# Changing a nanobody at the surface of an oomycete esterase

The target was an SGNH hydrolase-type esterase domain-containing protein from Oomycota.

Target sequence: MFANVVVAIRLYLALLWWKICGFLLYVMHVKSLKPANQYLHKAVIIGDDFAAGIGDYITIGNAGGIAQYLSPIIAQSDKVRHRWEIINAGVPGSTSADWLLNAARQNYKNVFSSRSMGDAEIVIVILGSVELRDPKASTFEVKKNLASLCDTLRKKGKKVCLATVASATPLASDTETIPLNTALEEFCKSTSTEEIPVVLGPRLDTYAFRRENSLAYDRFHFNSSGYKLLARNTADFLIPMMTAIEWSTWKKQLNQVEYDKALYD

Starting nanobody, numbered sequentially along the chain: QVQLVESGGGLVQAGGSLRLSCVVSGSSLSDYVPGWYRQAPGKQRELVAAIPDEDNIDYVDSVKGRFTISKDNAKKTVYLQMNSLKPEDTADYFCNLLHPRLPNFHVWGQGTQVTVSS

Predicted complex (target, then binder):
């Protein structure tokens, strides 16, 4: 048996260190970028180990995990014309209950009350897969908590991209994971509106992630290749949301008319 | 330098039609968000129509169903087809390019007068 507790503690401490470094670099970067006049939007990735990028150690930090791979995909997209900051706020080991508004661990408040992340317009939720490794975990409670989290986010006007929950093993489907993901899909379809969508996004339970995926040595977490695939899948769901937000931004500018005959100067 | 030249304005009877053209020089039309604005005497300039995205077109409510904005990237031209004109449509009409990435940055034409008589 591996010393998984010791490895988890070391990974958590490394993640904390990278978050501190990422915050310091963000402060320095914002200071140097204050004169920029370009449209800037934010998207934040919340959840557990898969949000944080566990299994891909070179991507630990606010720019780590799938954010590292997602940012260039968005920047190079022909359809996305504004700048988008993609922020990794995954908390390894966190449960769906830990992200509820009144949870003791304050994960929600640490993100959405912060100055750097609280104004994010899109929230990507990757949560539940690690929690369900505990045989005592309840898929009904996970679904209830994810639905409650999405409702809280939508009350704040956030557009939500909700990932499905992966099975605990790479080659087997948990009989409860399929009904859970079906219930999440039904929730998204019944709850989503054009103005405040909640979309069932990247599907961690698909065969591409569970059979031919580049899994980490524990055959549960992804390696770099798995997180690259996740980023490509996630982008397909983000880009329509991003273009809608960009449209709303331009619509406001179109209604604020300023005469600029000095363009020739 | 980006320059815009409007044409097609004039005097027309109520219920008539006009087609405004705006020719862009010094840049590609596809790099911008094109639109038409109008300004009546003593009033603020207002948006009439815009094409923020190829699949998204926006009109002010008072012209919906009567006016059609279009563009031709190859000819670097933005059009405004105005049908069923009313006297309240009388204004100076301005072609505009909104910069897609710089907030509050517009390129303006010099305008073309449209007068709708009753």
């Amino acid at each position: 048996m591996f010393a998984n507790v010791v490895v988890a503690i070391r990974l958590y401490l490394a993640l904390l260190w990278w978050k501190i470094c990422g915050f310091l670099l963000y402060v320095m970067h914002v200071k140097s970028l204050k004169p920029a006049n370009q449209y800037l939007h934010k998207a934040v990735i919340i959840g557990d180990d898969f949000a944080a990028g566990i299994g891909d150690y070179i991507t630990i930090g606010n720019a780590g995990g799938i954010a590292q791979y997602l940012s260039p995909i968005i920047a190079q997209s022909d359809k996305v014309r504004h700048r988008w900051e993609i922020i990794n706020a995954g908390v390894p080991g966190s449960t769906s209950a830990d992200w509820l508004l009144n949870a003791a661990r304050q994960n929600y408040k640490n993100v959405f009350s912060s100055r750097s992340m609280g104004d994010a317009e899109i929230v990507i939720v990757i949560l539940g897969s690690v929690e369900l490794r505990d045989p005592k975990a309840s898929t009904f409670e996970v679904k209830k908590n994810l639905a409650s989290l999405c409702d809280t986010l939508r009350k704040k006007g956030k557009k939500v991209c909700l990932a499905t929950v992966a099975s605990a093993t790479p080659l087997a489907s948990d009989t409860e994971t399929i009904p859970l993901n079906t219930a999440l899909e039904e929730f998204c379809k019944s709850t989503s509106t054009e103005e405040i969508p909640v979309v069932l996004g990247p599907r961690l339970d698909t065969y591409a992630f569970r059979r031919e995926n580049s899994l980490a040595y524990d055959r549960f977490h992804f390696n770099s290749s798995g997180y690259k695939l996740l980023a490509r899948n996630t982008a397909d769901f983000l880009i329509p949301m991003m273009t809608a937000i960009e449209w709303s931004t331009w619509k406001k500018q179109l209604n604020q008319v300023e005469y600029d005959k000095a363009l020739y100067d | 330098q980006v320059q815009l030249v409007e044409s097609g304005g004039g005097l027309v009877q109520a219920g008539g039609s006009l087609r405004l053209s705006c020719v862009v020089s010094g840049s590609s039309l596809s790099d911008y968000v094109p639109g038409w604005y109008r300004q009546a005497p003593g009033k603020q300039r207002e948006l009439v129509a815009a094409i923020p995205d190829e699949d998204n077109i926006d009109y002010v409510d008072s012209v919906k169903g009567r006016f059609t904005i279009s563009k031709d990237n190859a000819k670097k031209t933005v059009y405004l087809q105005m049908n069923s004109l009313k006297p309240e449509d009388t204004a100076d009409y301005f072609c505009n390019l909104l910069h897609p990435r710089l907030p509050n940055f517009h390129v303006w034409g010099q305008g073309t007068q449209v007068t709708v008589s009753s």

Every structure and binding outcome here came from computational prediction, and nothing was measured.

## 1. Asn104Leu

The first mutant changed Asn104 in the nanobody's CDR3, which made a backbone hydrogen bond with Gln253 on a target helix. Predicted affinity decreased, and the starting design remained the current lead. The mutant could not be placed on the target with confidence, so its contacts were unknown. A small polar residue may have suited this spot better than a branched hydrocarbon.

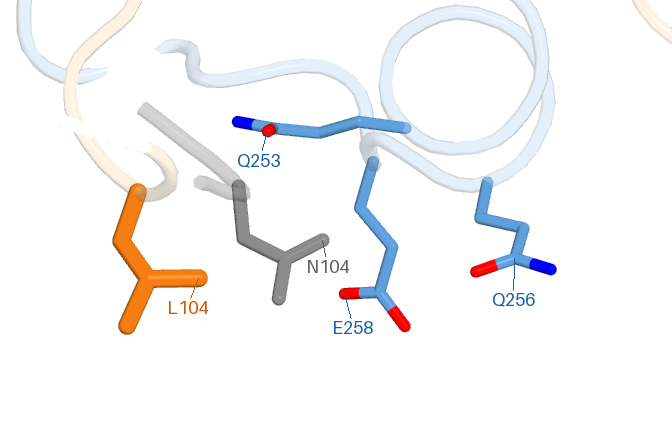
Asn104Leu, with the old side chain in gray, the new one in orange and target residues Gln253, Gln256 and Glu258 in blue. Dashes in these pictures mark polar contacts in a single prediction; a bond that most other predictions lack is treated as absent in the text.

## 2. Pro100Leu

Pro100, also in CDR3, lay against the target's Arg81 and Trp250 and made backbone hydrogen bonds with His82 and Trp250. With leucine there, computed binding went up sharply, and this mutant became the current lead.

Leu100 kept those hydrogen bonds and the Trp250 packing, though it no longer rested on Arg81. Elsewhere, the nanobody's Asn56 came to lie against the target's Trp247. Proline's ring restricts the backbone, so removing it may have let the loop settle more comfortably.

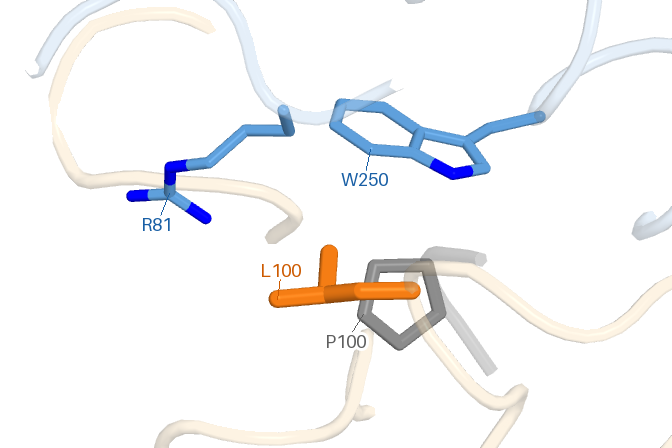
Pro100Leu beside target residues Arg81 and Trp250.

## 3. Asn104Tyr

Tyrosine next replaced Asn104, the backbone hydrogen-bond partner of the target's Gln253. The result was a large decrease in predicted affinity, and the change was dropped.

Tyr104 retained the bond and added packing against Gln253, Gln256 and Leu263, while the nanobody's Leu102 lost touch with the target's Gln38. As both replacements at 104 were bulkier and more hydrophobic than asparagine, the loop may have needed a compact polar residue here.

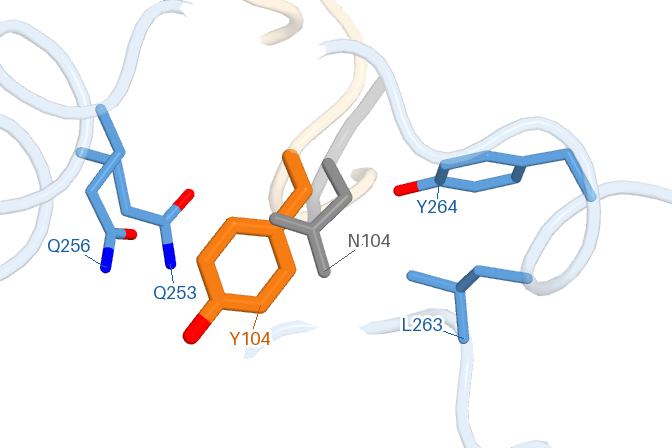
Asn104Tyr among target residues Gln253, Gln256, Leu263 and Tyr264.

## 4. Leu98Tyr

Leu98 in CDR3 nestled against Trp250, Gln253 and Leu254 of the target helix. Computed binding went down steeply when it became tyrosine, so leucine stayed. No reliable model of the complex emerged. A long, rigid ring with a hydroxyl tip probably fitted poorly in a largely hydrophobic space that leucine already filled.

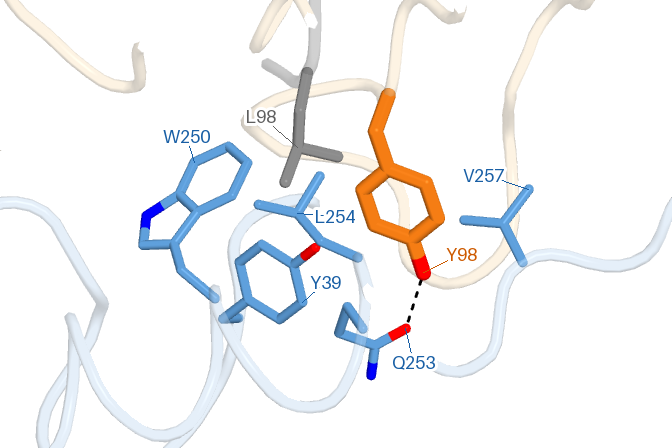
Leu98Tyr with target residues Tyr39, Trp250, Gln253, Leu254 and Val257.

## 5. Asn56Met

In CDR2, methionine replaced Asn56, which leaned on the target's Trp247. Predicted affinity increased, and the current lead now carried Asn56Met/Pro100Leu.

Met56 touched the same tryptophan, and a salt bridge appeared between the nanobody's Asp53 and the target's Arg81. A flexible, nonpolar side chain likely made a better partner for the indole ring than an amide, which is costly to take out of water.

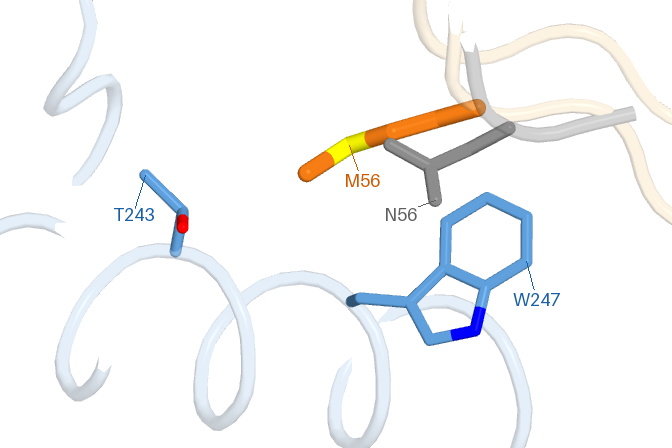
Asn56Met near target residues Thr243 and Trp247.

## 6. Leu100Met

This mutant put methionine at Leu100, which packed against the target's Trp250 and made backbone hydrogen bonds with it and His82. Computed binding held level, and leucine was retained. Met100 preserved those interactions and also reached Arg81, suggesting that the exact shape of this side chain mattered little.

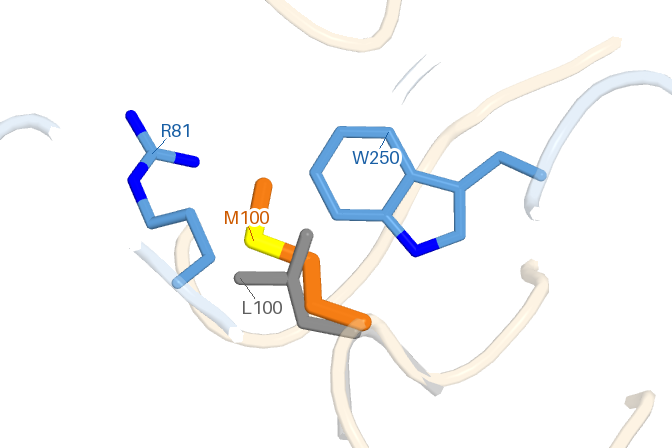
Leu100Met alongside target residues Arg81 and Trp250.

## 7. Asp53Tyr

Asp53 in CDR2, salt-bridged to Arg81 on a target loop, was changed to tyrosine. Predicted affinity decreased greatly, and the current lead kept its aspartate.

Tyr53 lay against Arg81, Thr243 and Trp250 and hydrogen-bonded to Glu246, but the nanobody shifted on the target. Its Ala50 and Asp58 made new contacts with Trp247, while Ala50 left Leu254. Framework Tyr37 lost both its hydrogen bond to the Leu254 backbone and its packing on Val257. Making room for the ring seemed to have cost established contacts further along the helix.

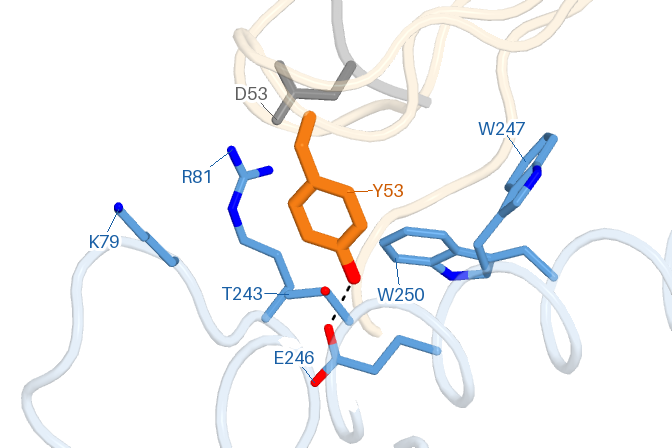
Asp53Tyr with target residues including Arg81, Thr243, Glu246 and Trp250.

## 8. Pro52Ala

The neighboring Pro52 sat against the target's Trp247 and Trp250. Changing it to alanine made computed binding go up, and Pro52Ala/Asn56Met/Pro100Leu became the current lead.

Ala52 still touched both tryptophans, and the nanobody's Asp58 gained contact with the target's Lys251. A smaller residue with a freer backbone may have let CDR2 fit the helix better. The salt bridge from Asp53 to Arg81 disappeared, which suggested that the previous mutant had suffered more from bulk than from losing that bridge.

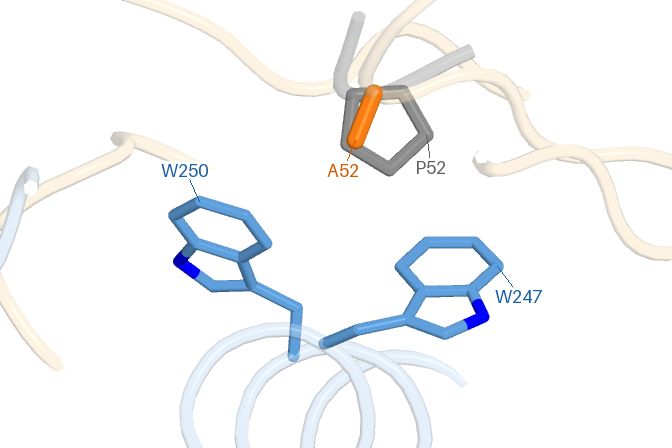
Pro52Ala facing target residues Trp247 and Trp250.

## 9. Asp58Ser

Serine was tried at Asp58, a CDR2 residue lying against the target's Trp247 and Lys251. There was no appreciable change in predicted affinity, so aspartate remained. Ser58 touched only Trp247, implying that neither the negative charge nor the lysine contact contributed much.

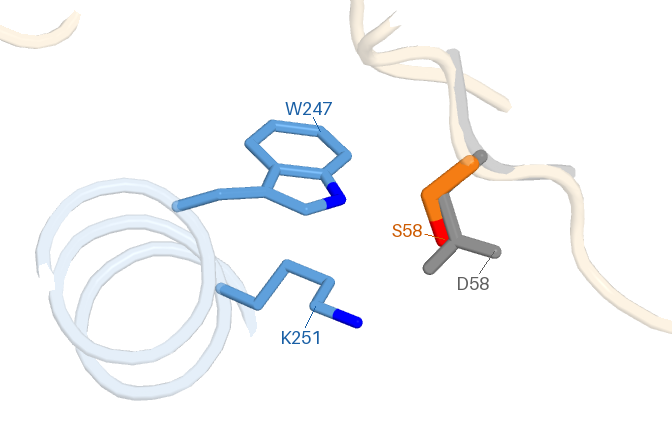
Asp58Ser next to target residues Trp247 and Lys251.

## 10. Met56Tyr

Met56, which by now rested on both Thr243 and Trp247 of the target, was changed to tyrosine. Computed binding stayed about the same, and the current lead was unchanged.

Tyr56 kept that packing, extended it to Ala244 and hydrogen-bonded to Thr243 and the Ala244 backbone. Methionine and tyrosine both offer a sizable nonpolar surface to Trp247, which was probably what counted. The added hydrogen bonds may simply have replaced bonds to water.

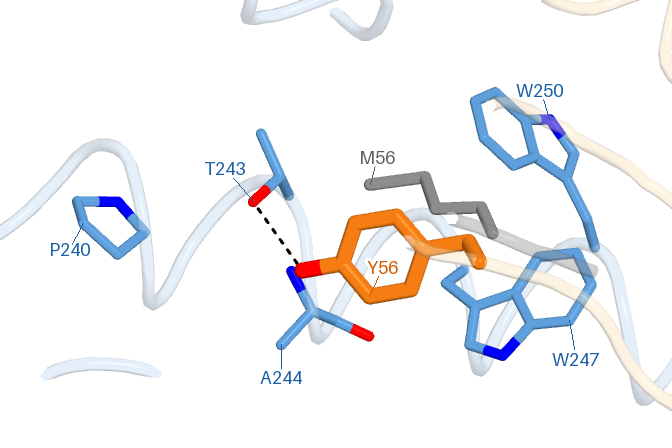
Met56Tyr with target residues including Thr243, Ala244 and Trp247.

## 11. Leu100Asp

In the current lead, Leu100 touched the target's Arg81 and Trp250 and kept its backbone hydrogen bonds with His82 and Trp250. Aspartate in its place left predicted affinity essentially unchanged and was not adopted.

Asp100 maintained these contacts and formed a salt bridge with Arg81. The nanobody's Gln39 met the target's Tyr264, while its Lys71 came near the like-charged Arg81, possibly offsetting the bridge. Since leucine, methionine and aspartate performed alike, the earlier gain probably owed more to removing proline than to adding hydrophobic surface.

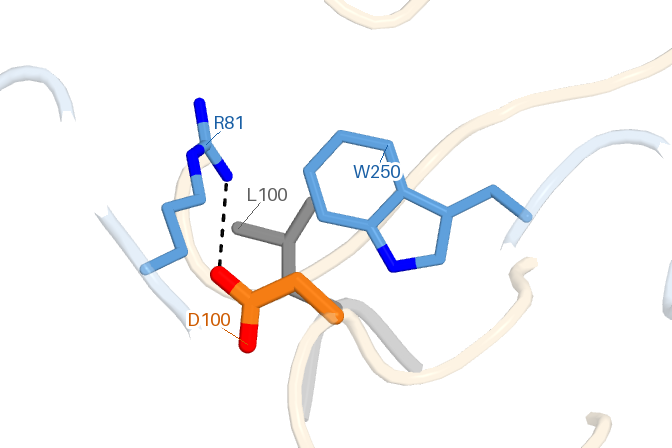
Leu100Asp near target residues Arg81 and Trp250.

## 12. Leu102Ile

Leu102 in CDR3 lay against Gln38 on a target loop. With isoleucine, computed binding barely moved, and leucine stayed.

Ile102 only grazed Asn37, Gln38 and Tyr39, and the nanobody's Pro103 lost contact with Asn37. Meanwhile, its Asp53 regained the bridge to Arg81, and its Phe94 met the target's Leu263. These differences were apparently minor or canceled out.

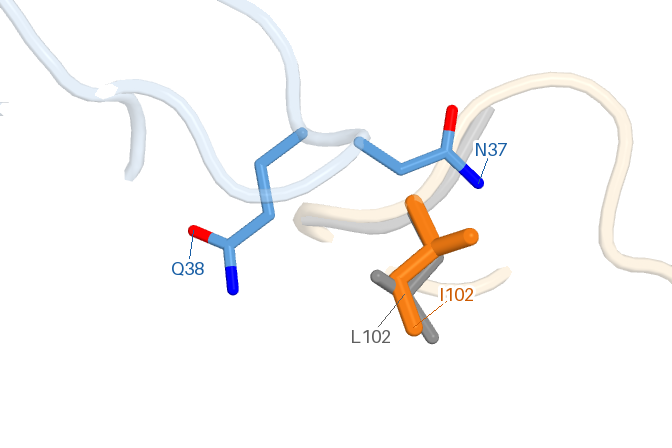
Leu102Ile beside target residues Asn37 and Gln38.

## 13. Val33Asn

Asparagine replaced Val33 in CDR1, which packed against the target's Trp250. Computed binding went down by a wide margin, and the mutant was discarded.

Asn33 still touched Trp250, and the nanobody's Leu47 and Ala50 gained contacts with Leu254 and Trp250, respectively. However, its Ala52 and Asp58 came away from Trp247, and Met56 from Thr243. A polar amide against the tryptophan was likely unfavorable and appeared to unsettle neighboring CDR2.

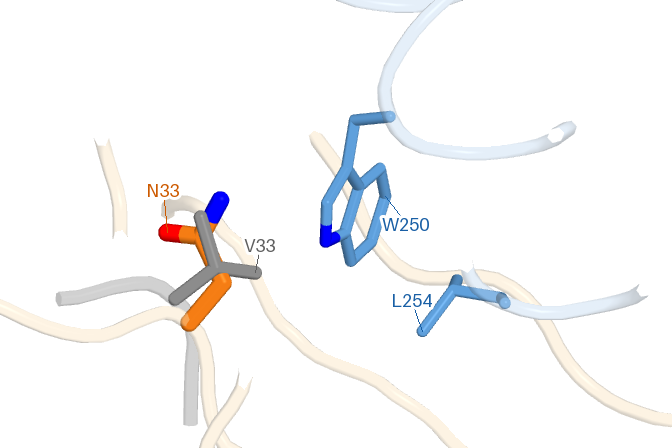
Val33Asn with target residues Trp250 and Leu254.

## 14. Pro103Lys

Pro103 in CDR3 lay along the target loop of Asn37, Gln38 and Tyr39. Predicted affinity was much the same with lysine, so proline was kept.

Lys103 covered the same residues and added a hydrogen bond between its backbone and that of Asn37, which proline, lacking an amide hydrogen, cannot donate. The nanobody's Arg101 also bonded to the target's Arg81 backbone, and Asn104 gained a bond to Gln253. Greater loop flexibility may have offset these additions.

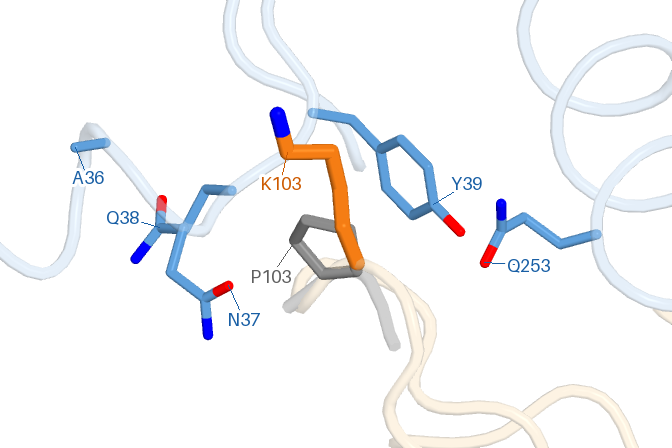
Pro103Lys with target residues including Asn37, Gln38 and Tyr39.

## 15. Ser30Pro

Ser30 in CDR1 had no lasting contact with the target. Proline there made no real difference to computed binding and was not carried forward. Pro30 likewise stayed clear of the target, which probably explained the tolerance. The bridge from the nanobody's Asp53 to Arg81 returned, again without evident benefit.

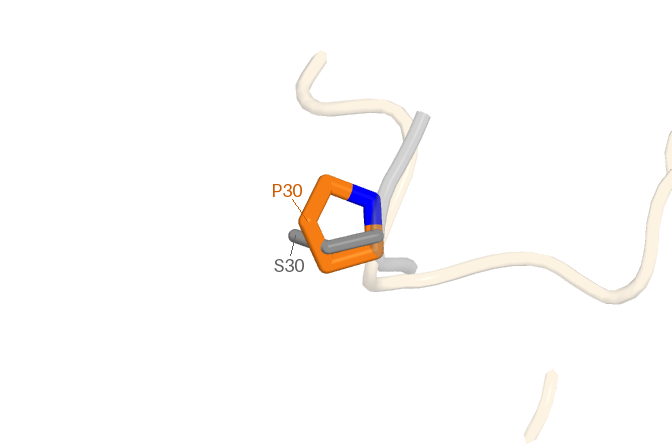
Ser30Pro, with no target residue close enough to be drawn.

## 16. Leu102Gln

Glutamine took the place of Leu102, the CDR3 residue resting on the target's Gln38. Predicted affinity remained steady, and the current lead stood. Gln102 merely brushed Asn37 and Tyr39. With isoleucine also tolerated, close packing at this position seemed dispensable.

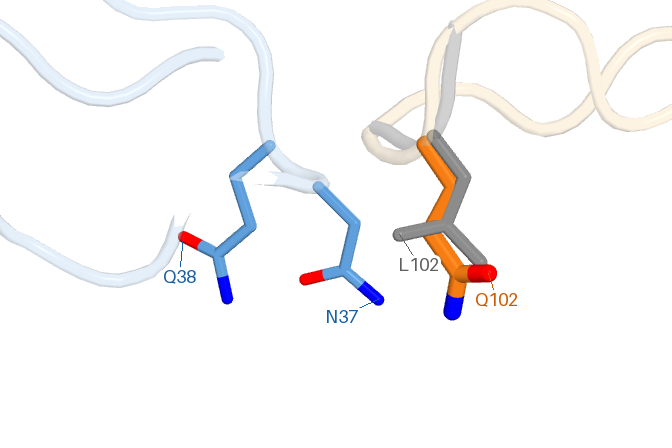
Leu102Gln near target residues Asn37 and Gln38.

## The resulting design and its target

The best design was Pro52Ala/Asn56Met/Pro100Leu. Its predicted affinity was far higher than that of the starting nanobody, and its interface was modelled with confidence.

Final sequence: QVQLVESGGGLVQAGGSLRLSCVVSGSSLSDYVPGWYRQAPGKQRELVAAIADEDMIDYVDSVKGRFTISKDNAKKTVYLQMNSLKPEDTADYFCNLLHLRLPNFHVWGQGTQVTVSS

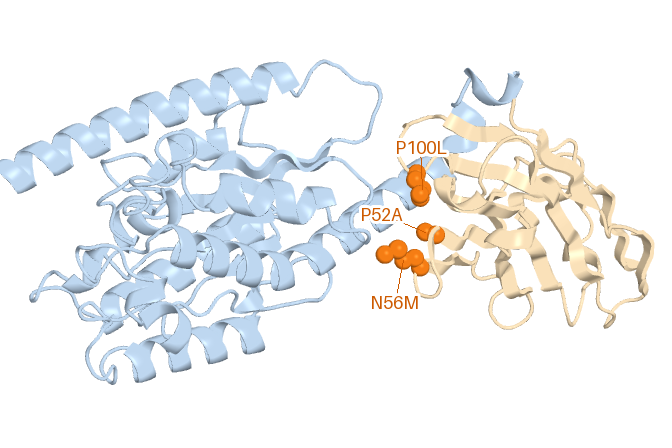
The whole final complex, with the target in pale blue, the nanobody in pale orange and the changed side chains as orange spheres.

The predictions favored nonpolar cover for the target helix bearing Trp247, Trp250, Leu254 and Val257. On the nanobody, that meant compact hydrophobic residues at Val33 and Leu98, a small alanine at 52, and methionine or tyrosine at 56. Tyr37, Ala50, His106 and Trp108 also lined this helix, though they were never varied.

CDR3 was held largely through backbone hydrogen bonds, from position 100 to the target's His82 and Trp250, from Arg101 to Tyr39, and from Asn104 to Gln253. The models preferred a residue other than proline at 100 and the small polar asparagine at 104, while positions 30, 58, 102 and 103 tolerated the alternatives tried.

They disfavored tyrosine at 53 or 98, bulkier hydrophobic residues at 104 and a polar amide at 33. Extra hydrogen bonds or salt bridges did not reliably increase predicted affinity, which appeared to depend more on an undisturbed fit around the target's tryptophans.